# Exploring a minibinder for a Spirochaeta methyltransferase

The target is a SAM-dependent methyltransferase from Spirochaeta.

Target sequence: MRLYEKLAAEYKDIFPSSREKVDFIENFLKEGELQRILDIGCASGEFACQLSSASRKITGIDLDPFMIEEAKAQSPPESDITIHFEQAEMLRFLSDSAPDRFDLVSCLGNTIVYLDGEPELNEFLCSAKKALKKQGSLIIQILNYSNPVIVPGFTFPRAETGNIEFKREYVSLEDPGELGFKTYVKDKSTGETGTDLHRHNLFSSSRIAQMAKDIGFVNTHIFGGYDGKECEKSDFFHLLVLEK

Starting binder: VTEEELEETKQKVMEAHKELMDARYAVYGKEPEGPGNEPIPKNESPEAIERFYEAYEVYQSYWRLYKKMKKELEQ

Modelled complex:
Amino acid sequence: MRLYEKLAAEYKDIFPSSREKVDFIENFLKEGELQRILDIGCASGEFACQLSSASRKITGIDLDPFMIEEAKAQSPPESDITIHFEQAEMLRFLSDSAPDRFDLVSCLGNTIVYLDGEPELNEFLCSAKKALKKQGSLIIQILNYSNPVIVPGFTFPRAETGNIEFKREYVSLEDPGELGFKTYVKDKSTGETGTDLHRHNLFSSSRIAQMAKDIGFVNTHIFGGYDGKECEKSDFFHLLVLEK
Amino acid sequence: VTEEELEETKQKVMEAHKELMDARYAVYGKEPEGPGNEPIPKNESPEAIERFYEAYEVYQSYWRLYKKMKKELEQ
């Protein structure tokens, strides 16, 4: 299939990786030691590649096989010994993981809202904690659904390249605890279009932090951005740092 | 809770949502702009911002009420 392959190939041009994100994550890694990192929802792999080094071994997973194919194709050859990309579903991958395997698990890009309600969120937190080493960190980025901008009818800023048009919006669903994440993709050269609708669960960062405390994460913190500012009600997204 | 009361509340949710969209349009425009995912406001006047936040509170109030009534009626 050409349409979604093209979207994956253009993804880095639509959503360029930022050094600020890498700098934030590095605050939770140890220097001078081998660090094992899992990046859940790695997309086309730009963040994982920027984060990797000789002392960091990174596993990137994504459910989308075209994102994983692109991640492998774009990675420098020398990164093959430090980065592994794999198509995987996050709950299955974590449940199959050995305990105490990772120094850090990241779940960025609002990936957490694809989990089906609090039972799956609880399973995710429990499984991630088990997969983390002692003193390891789980880092989650989630949209702040208490922000007045993020309601049904919200349209994300237009994303496009010379080849691809990518529109994203939130629409109403019957359950008020959810939003429909509606996407449109157009190949400008062929006119081919595709649409998708995904159910996003409107988890709150404060509720996730409380669940993590109940599960036994020893420290929980919520930031309002990758610069490490304290969270506010007006933030567009929150970053949770949950320490085992 | 009756079916009629639920439908009346649903209409108030729809009316509040329409005002919320109008108020949001006044701040961000019809097609929001910005790098990545976060839209950039085009009109930051105190009046437009206040209208937007007030509309949000009204919408949330009716939406919470509707959700509660619907759950009760379905039991």

Every structure and binding outcome here is a prediction from a modeled interface, with nothing measured.

## 1. E38D

Glu38, in the binder's loop, rests against the target's Phe236. Replacing it with aspartate is predicted to impair binding, and the mutant cannot be placed reliably on the target. The charge is unchanged, so glutamate's extra methylene may be what lets it reach the ring.

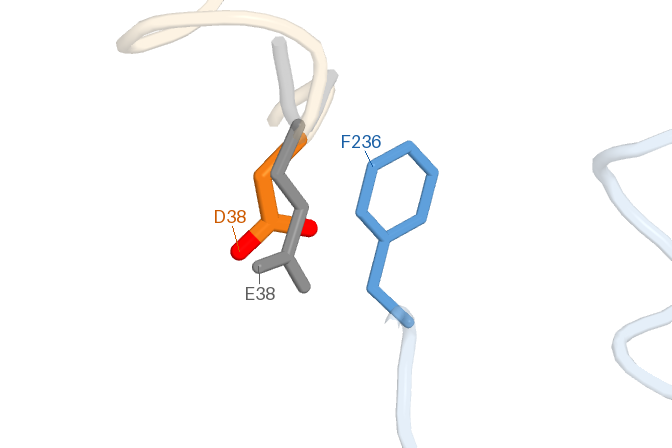
E38D overlaid on the earlier pose near target Phe236, with the old side chain gray, the new one orange and target residues blue. Throughout, dashed lines are the polar contacts of just the one model drawn; the description keeps to bonds found in a majority of the models.

## 2. E33R

The binder's loop residue Glu33 only grazes the target's Pro157. With arginine here, the mutant ranks lower than the incumbent, still the starting design, and its pose is uncertain. So faint a contact explains little, though a positive charge may be unwelcome near the target's Arg158.

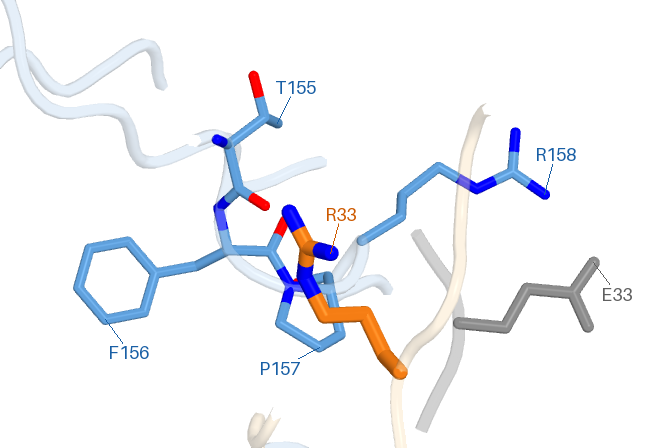
E33R overlaid on the earlier pose, beside target Pro157 and Arg158.

## 3. N37F + Y59V

In the binder's loop, Asn37 lies against the target's Phe156 and hydrogen-bonds to its Arg168. Tyr59, on helix 2, brushes target Val151 and Pro152.

The pair is computed to be strongly unfavorable, and no dependable pose emerges. Phenylalanine cannot keep the hydrogen bond, and valine has less reach than tyrosine; either could be responsible.

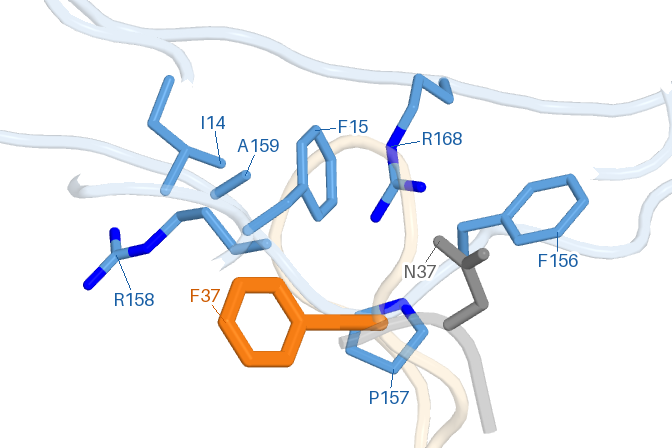
N37F overlaid on the earlier pose, near target Phe156 and Arg168.

## 4. L20R + E38R

Leu20 on the binder's first helix contacts target Val151, while Glu38 meets target Phe236. Turning both into arginine is predicted to impair binding severely, leaving the binder's position unresolved. A charge at a hydrophobic contact and a charge reversal in the loop are both plausible costs.

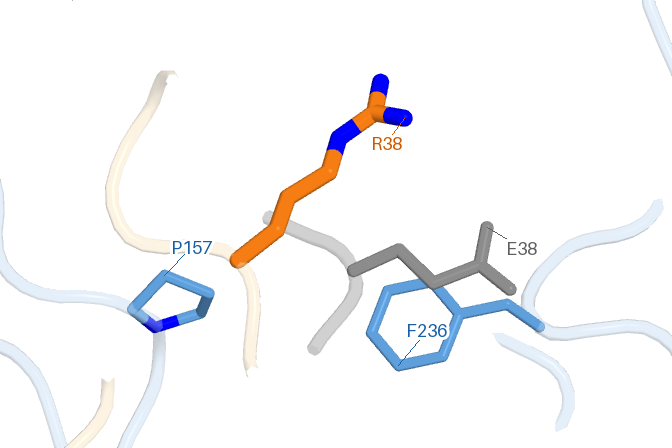
E38R overlaid on the earlier pose, with target Pro157 and Phe236.

## 5. G34F + Y56L

The binder's Gly34 sits in the loop, just within reach of target Pro157. Its Tyr56, on helix 2, covers target Pro148 and Val151 and hydrogen-bonds to the backbone of Ser146.

This mutant ranks far lower and has no trustworthy pose. Leucine gives up the ring and hydroxyl, while phenylalanine may restrict a turn that glycine allows. Their effects cannot be separated.

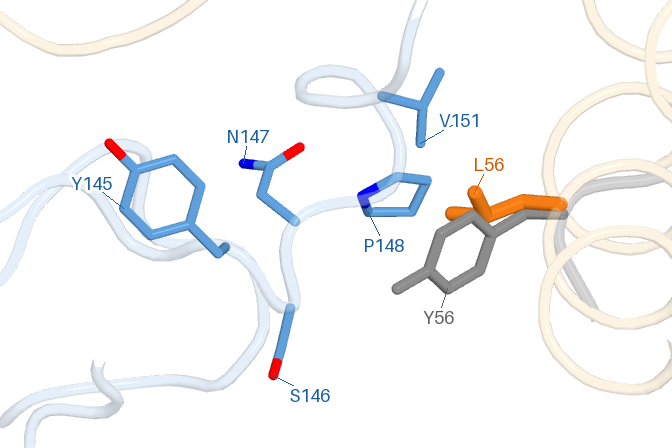
Y56L overlaid on the earlier pose, facing target Ser146, Pro148 and Val151.

## 6. M21Y

Met21, on binder helix 1, lies over the target's Gly153. Tyrosine in its place is computed to be highly unfavorable, and the docking becomes uncertain. Contact with glycine means a close approach to the backbone, which a flexible methionine probably manages better than a rigid ring.

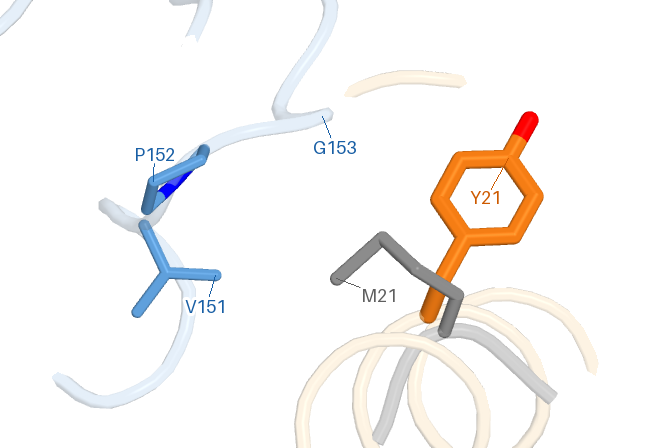
M21Y overlaid on the earlier pose, beside target Val151, Pro152 and Gly153.

## 7. E33K

The binder's Glu33, at the fringe of target Pro157, now becomes lysine. The replacement ranks lower.

Lys33 does settle against Pro157, and binder Pro39 and Trp63 pick up target Val149 and Gly177, respectively. However, binder Asn37 leaves target Phe156, and Pro39 leaves Phe154. Since arginine also fared worse, a positive charge here may unsettle the loop.

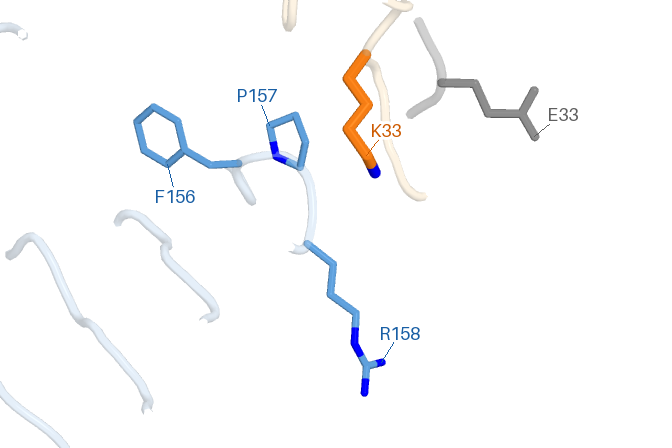
E33K near target Phe156, Pro157 and Arg158, with the old binder overlaid on the new pose.

## 8. N37D

The binder's Asn37 touches target Phe156 and hydrogen-bonds to Arg168. Aspartate, almost identical in shape, is predicted to improve binding, and this mutant becomes the incumbent.

Asp37 forms a salt bridge with Arg168, keeps Phe156 and adds target Phe236. Binder Tyr59 also settles onto target Val151. The likely gain comes from giving the arginine an oppositely charged partner without adding bulk.

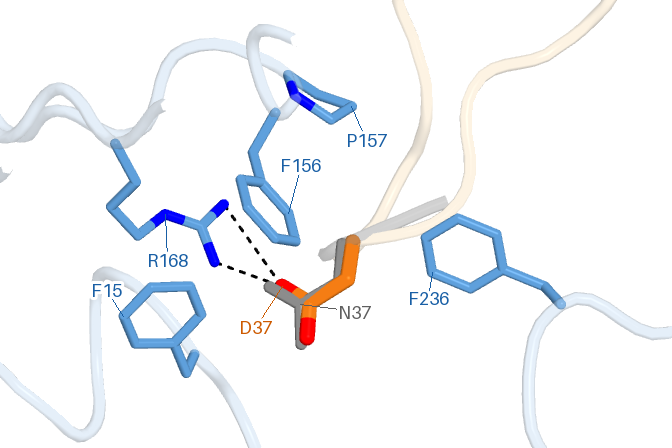
N37D among target Phe156, Arg168 and Phe236.

## 9. G34M

Gly34 in the binder's loop makes only glancing contact with target Pro157. Methionine here is computed to be unfavorable.

The new side chain reaches target Phe154, Pro157 and Phe236, but the pose shifts. Binder Asp37 loses Phe156, Phe236 and the Arg168 salt bridge, meeting Phe237 instead, and binder Glu38 ends up near the like-charged target Asp235. The added packing apparently cannot pay for the displaced loop.

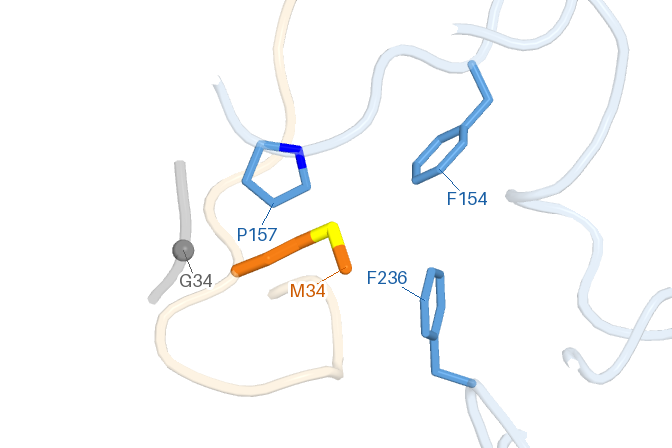
G34M with target Phe154, Pro157 and Phe236.

## 10. H17N + Y59W

On binder helix 1, His17 hydrogen-bonds to the backbone of target Pro152. On helix 2, Tyr59 leans on target Val151. Together the replacements rank higher, and both are carried forward.

Asn17 preserves the hydrogen bond and Trp59 stays on Val151. Binder Lys10 and Val13 now meet target Pro176, with Lys10 also bonding to the backbone of Glu174. A smaller donor and a broader ring may seat the helices better, but neither can be credited alone.

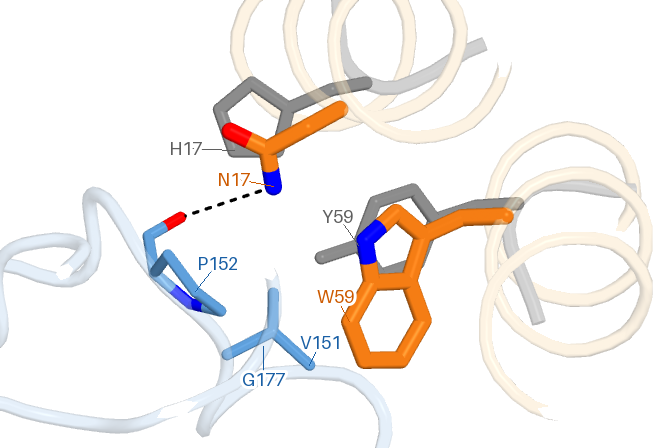
H17N + Y59W around target Val151, Pro152 and Gly177.

## 11. L20I + E38N

The binder's Leu20 contacts target Val151, and its Glu38 contacts Phe236. Isoleucine and asparagine in these places are predicted to impair binding greatly, with no convincing pose. Asparagine is short, like the aspartate tried earlier, though isoleucine's branching near the backbone could also disturb the helix's fit.

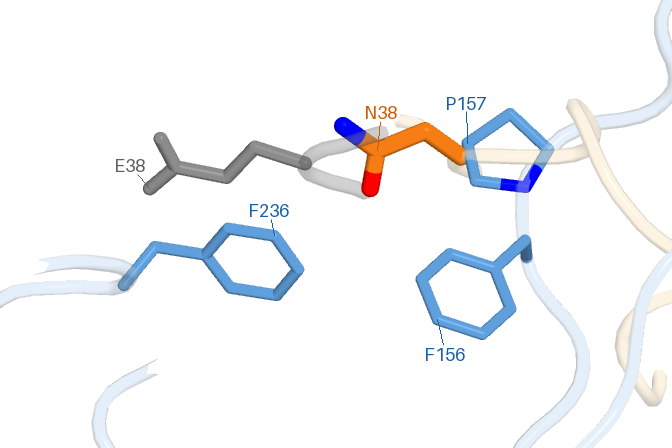
E38N overlaid on the earlier pose, near target Phe156, Pro157 and Phe236.

## 12. K10Y + R24F

Both positions are on binder helix 1. Lys10 touches target Pro176 and bonds to the Glu174 backbone; Arg24 lies against target Val149 and Phe154 and bonds to the Gly153 backbone.

The double aromatic mutant ranks far lower, and its placement is unreliable. The rings may be too bulky or rigid for these sites, but the pair does not reveal which matters more.

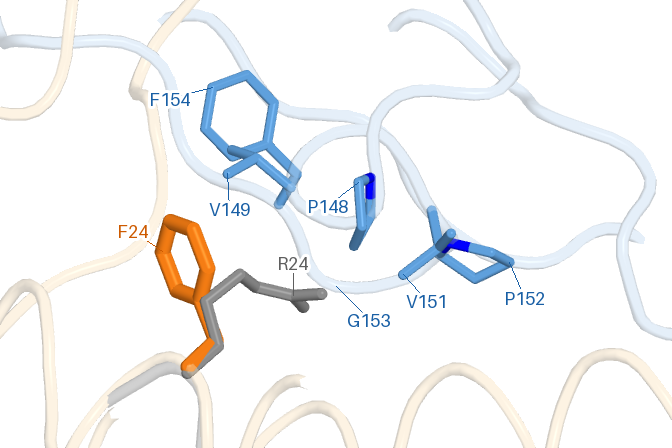
R24F overlaid on the earlier pose, with target Val149, Gly153 and Phe154.

## 13. E33K + P39F

In the binder's loop, Glu33 skims target Pro157, while Pro39 nestles among target Val149, Phe154 and Phe236. The combination is computed to be very unfavorable and yields no settled pose. E33K was already costly alone in an earlier design, and losing proline's compact ring may add to the damage.

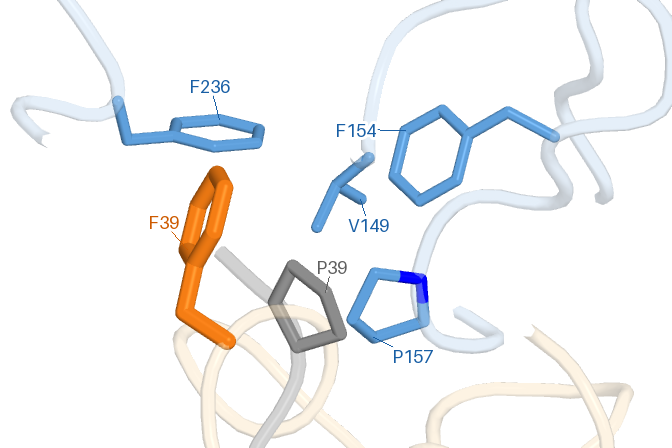
P39F overlaid on the earlier pose, among target Val149, Phe154 and Phe236.

## 14. D37M

The binder's Asp37 pairs with target Arg168 and touches Phe156 and Phe236. With methionine, the mutant ranks far below the incumbent.

Met37 retains only Phe156. Despite the aromatic surroundings, this position seems to need a short polar partner for the arginine more than a hydrophobic chain.

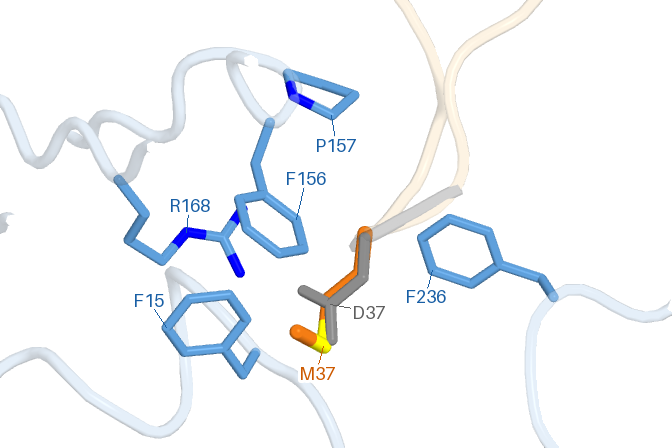
D37M beside target Phe156, Arg168 and Phe236.

## 15. P39M

Pro39 ties the binder's loop to target Val149, Phe154 and Phe236. Exchanging it for methionine is predicted to impair binding sharply.

Met39 keeps Val149 and Phe236 but loses Phe154, and binder Asp37 parts from Phe156 and Arg168. New contacts, including binder Met14 with target Pro176, do not compensate. Proline's constrained backbone probably holds the loop in the shape the salt bridge requires.

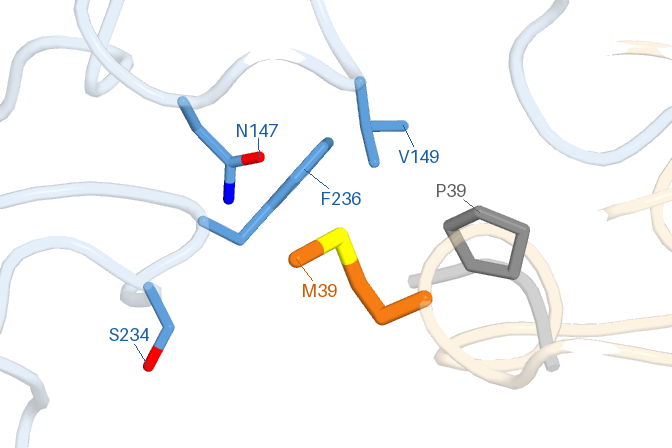
P39M near target Val149 and Phe236, with the old binder overlaid on the new pose.

## 16. R24I

Arg24 on binder helix 1 contacts target Val149 and Phe154 and hydrogen-bonds to the Gly153 backbone. Isoleucine here is computed to be strongly favorable, giving a new incumbent.

Ile24 touches only Val149, so the contacts alone do not explain the gain. Perhaps a compact aliphatic group suits this hydrophobic patch better than a long charged one that must shed water. Phenylalanine's earlier showing could reflect its bulk or the accompanying K10Y.

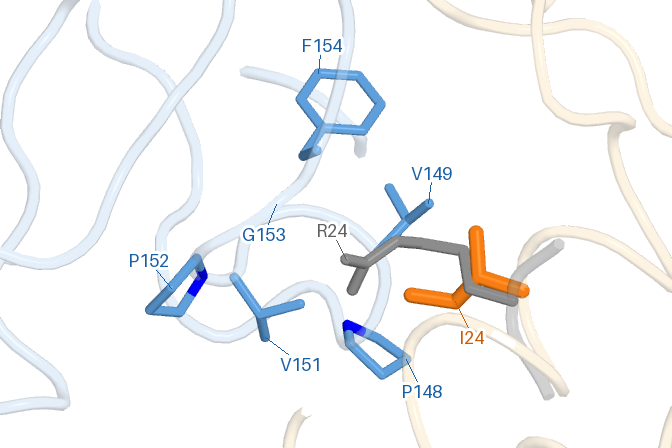
R24I with target Val149, Gly153 and Phe154.

## 17. D37Q + E38Q

The binder's Asp37 bridges to target Arg168 and touches Phe156; both it and Glu38 contact Phe236. Making both glutamine ranks far lower and leaves the pose in doubt. Neutralizing the pair rules out the salt bridge, a likely cost, although position 38 may contribute too.

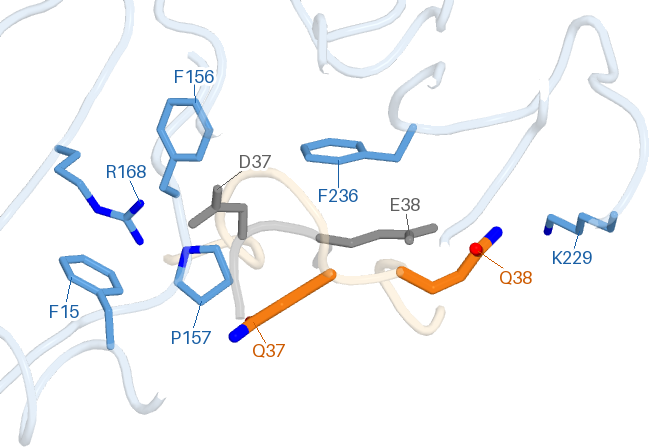
D37Q + E38Q overlaid on the earlier pose, near target Phe156, Arg168 and Phe236.

## 18. E31F

Glu31, in the binder's loop, has only a marginal contact with target Arg158. Phenylalanine is predicted to impair binding substantially.

Phe31 finds no consistent partner on the target. The contacts leave the size of the loss unexplained, though longer-range attraction between glutamate and arginine may matter.

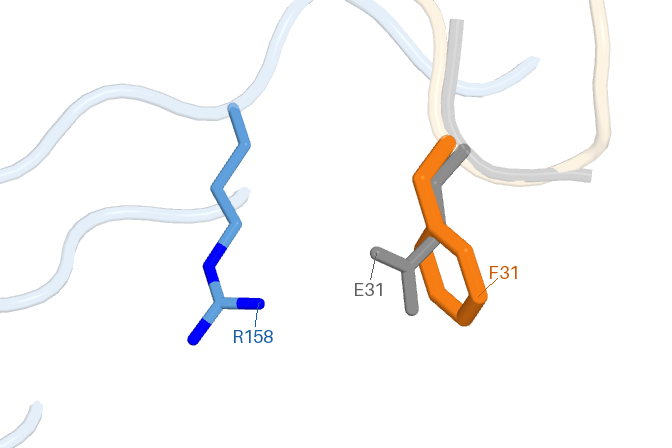
E31F near target Arg158.

## What the target wants

The best design carries H17N + R24I + N37D + Y59W. It ranks far higher than the start, and its interface is predicted with confidence.

Final binder: VTEEELEETKQKVMEANKELMDAIYAVYGKEPEGPGDEPIPKNESPEAIERFYEAYEVWQSYWRLYKKMKKELEQ

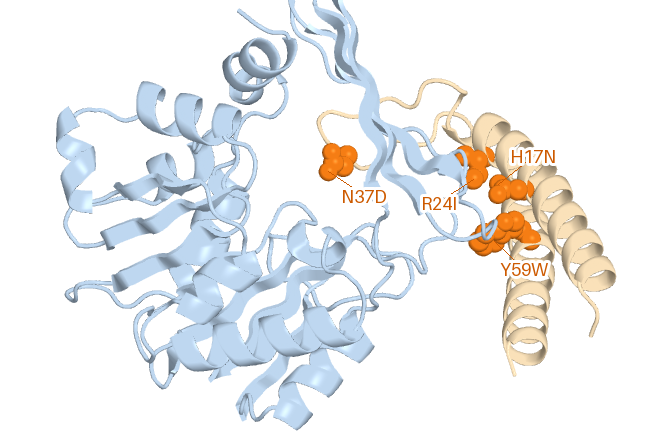
The final complex, with the target pale blue, the binder pale orange and side chains that differ from the start as orange spheres.

The predictions favor hydrophobic cover for the target's loop from Pro148 to Gly153. Binder helix 1 supplies aliphatic Leu20, flexible Met21 and compact Ile24, along with Tyr28, while Asn17 hydrogen-bonds to the Pro152 backbone. Helix 2 adds the aromatic faces of Phe52, Tyr53, Tyr56 and Trp59.

Around target Pro176, the model places binder Lys10, Val13, Trp63 and Tyr66. Tyr66 also hydrogen-bonds to target Asp175, and binder Lys70 forms a salt bridge with it. Most of these helical positions were never varied alone, so their roles are inferred from the structure.

In the binder's loop, the predictions favor a short acid at 37 for target Arg168, glutamate at 38 against Phe236, proline at 39, glycine at 34, and the existing acids at 31 and 33. They disfavor a positive charge at 33, an aromatic ring at 21 or 31, and larger hydrophobic side chains at 34, 37 or 39, especially where new packing comes at the expense of the Arg168 salt bridge.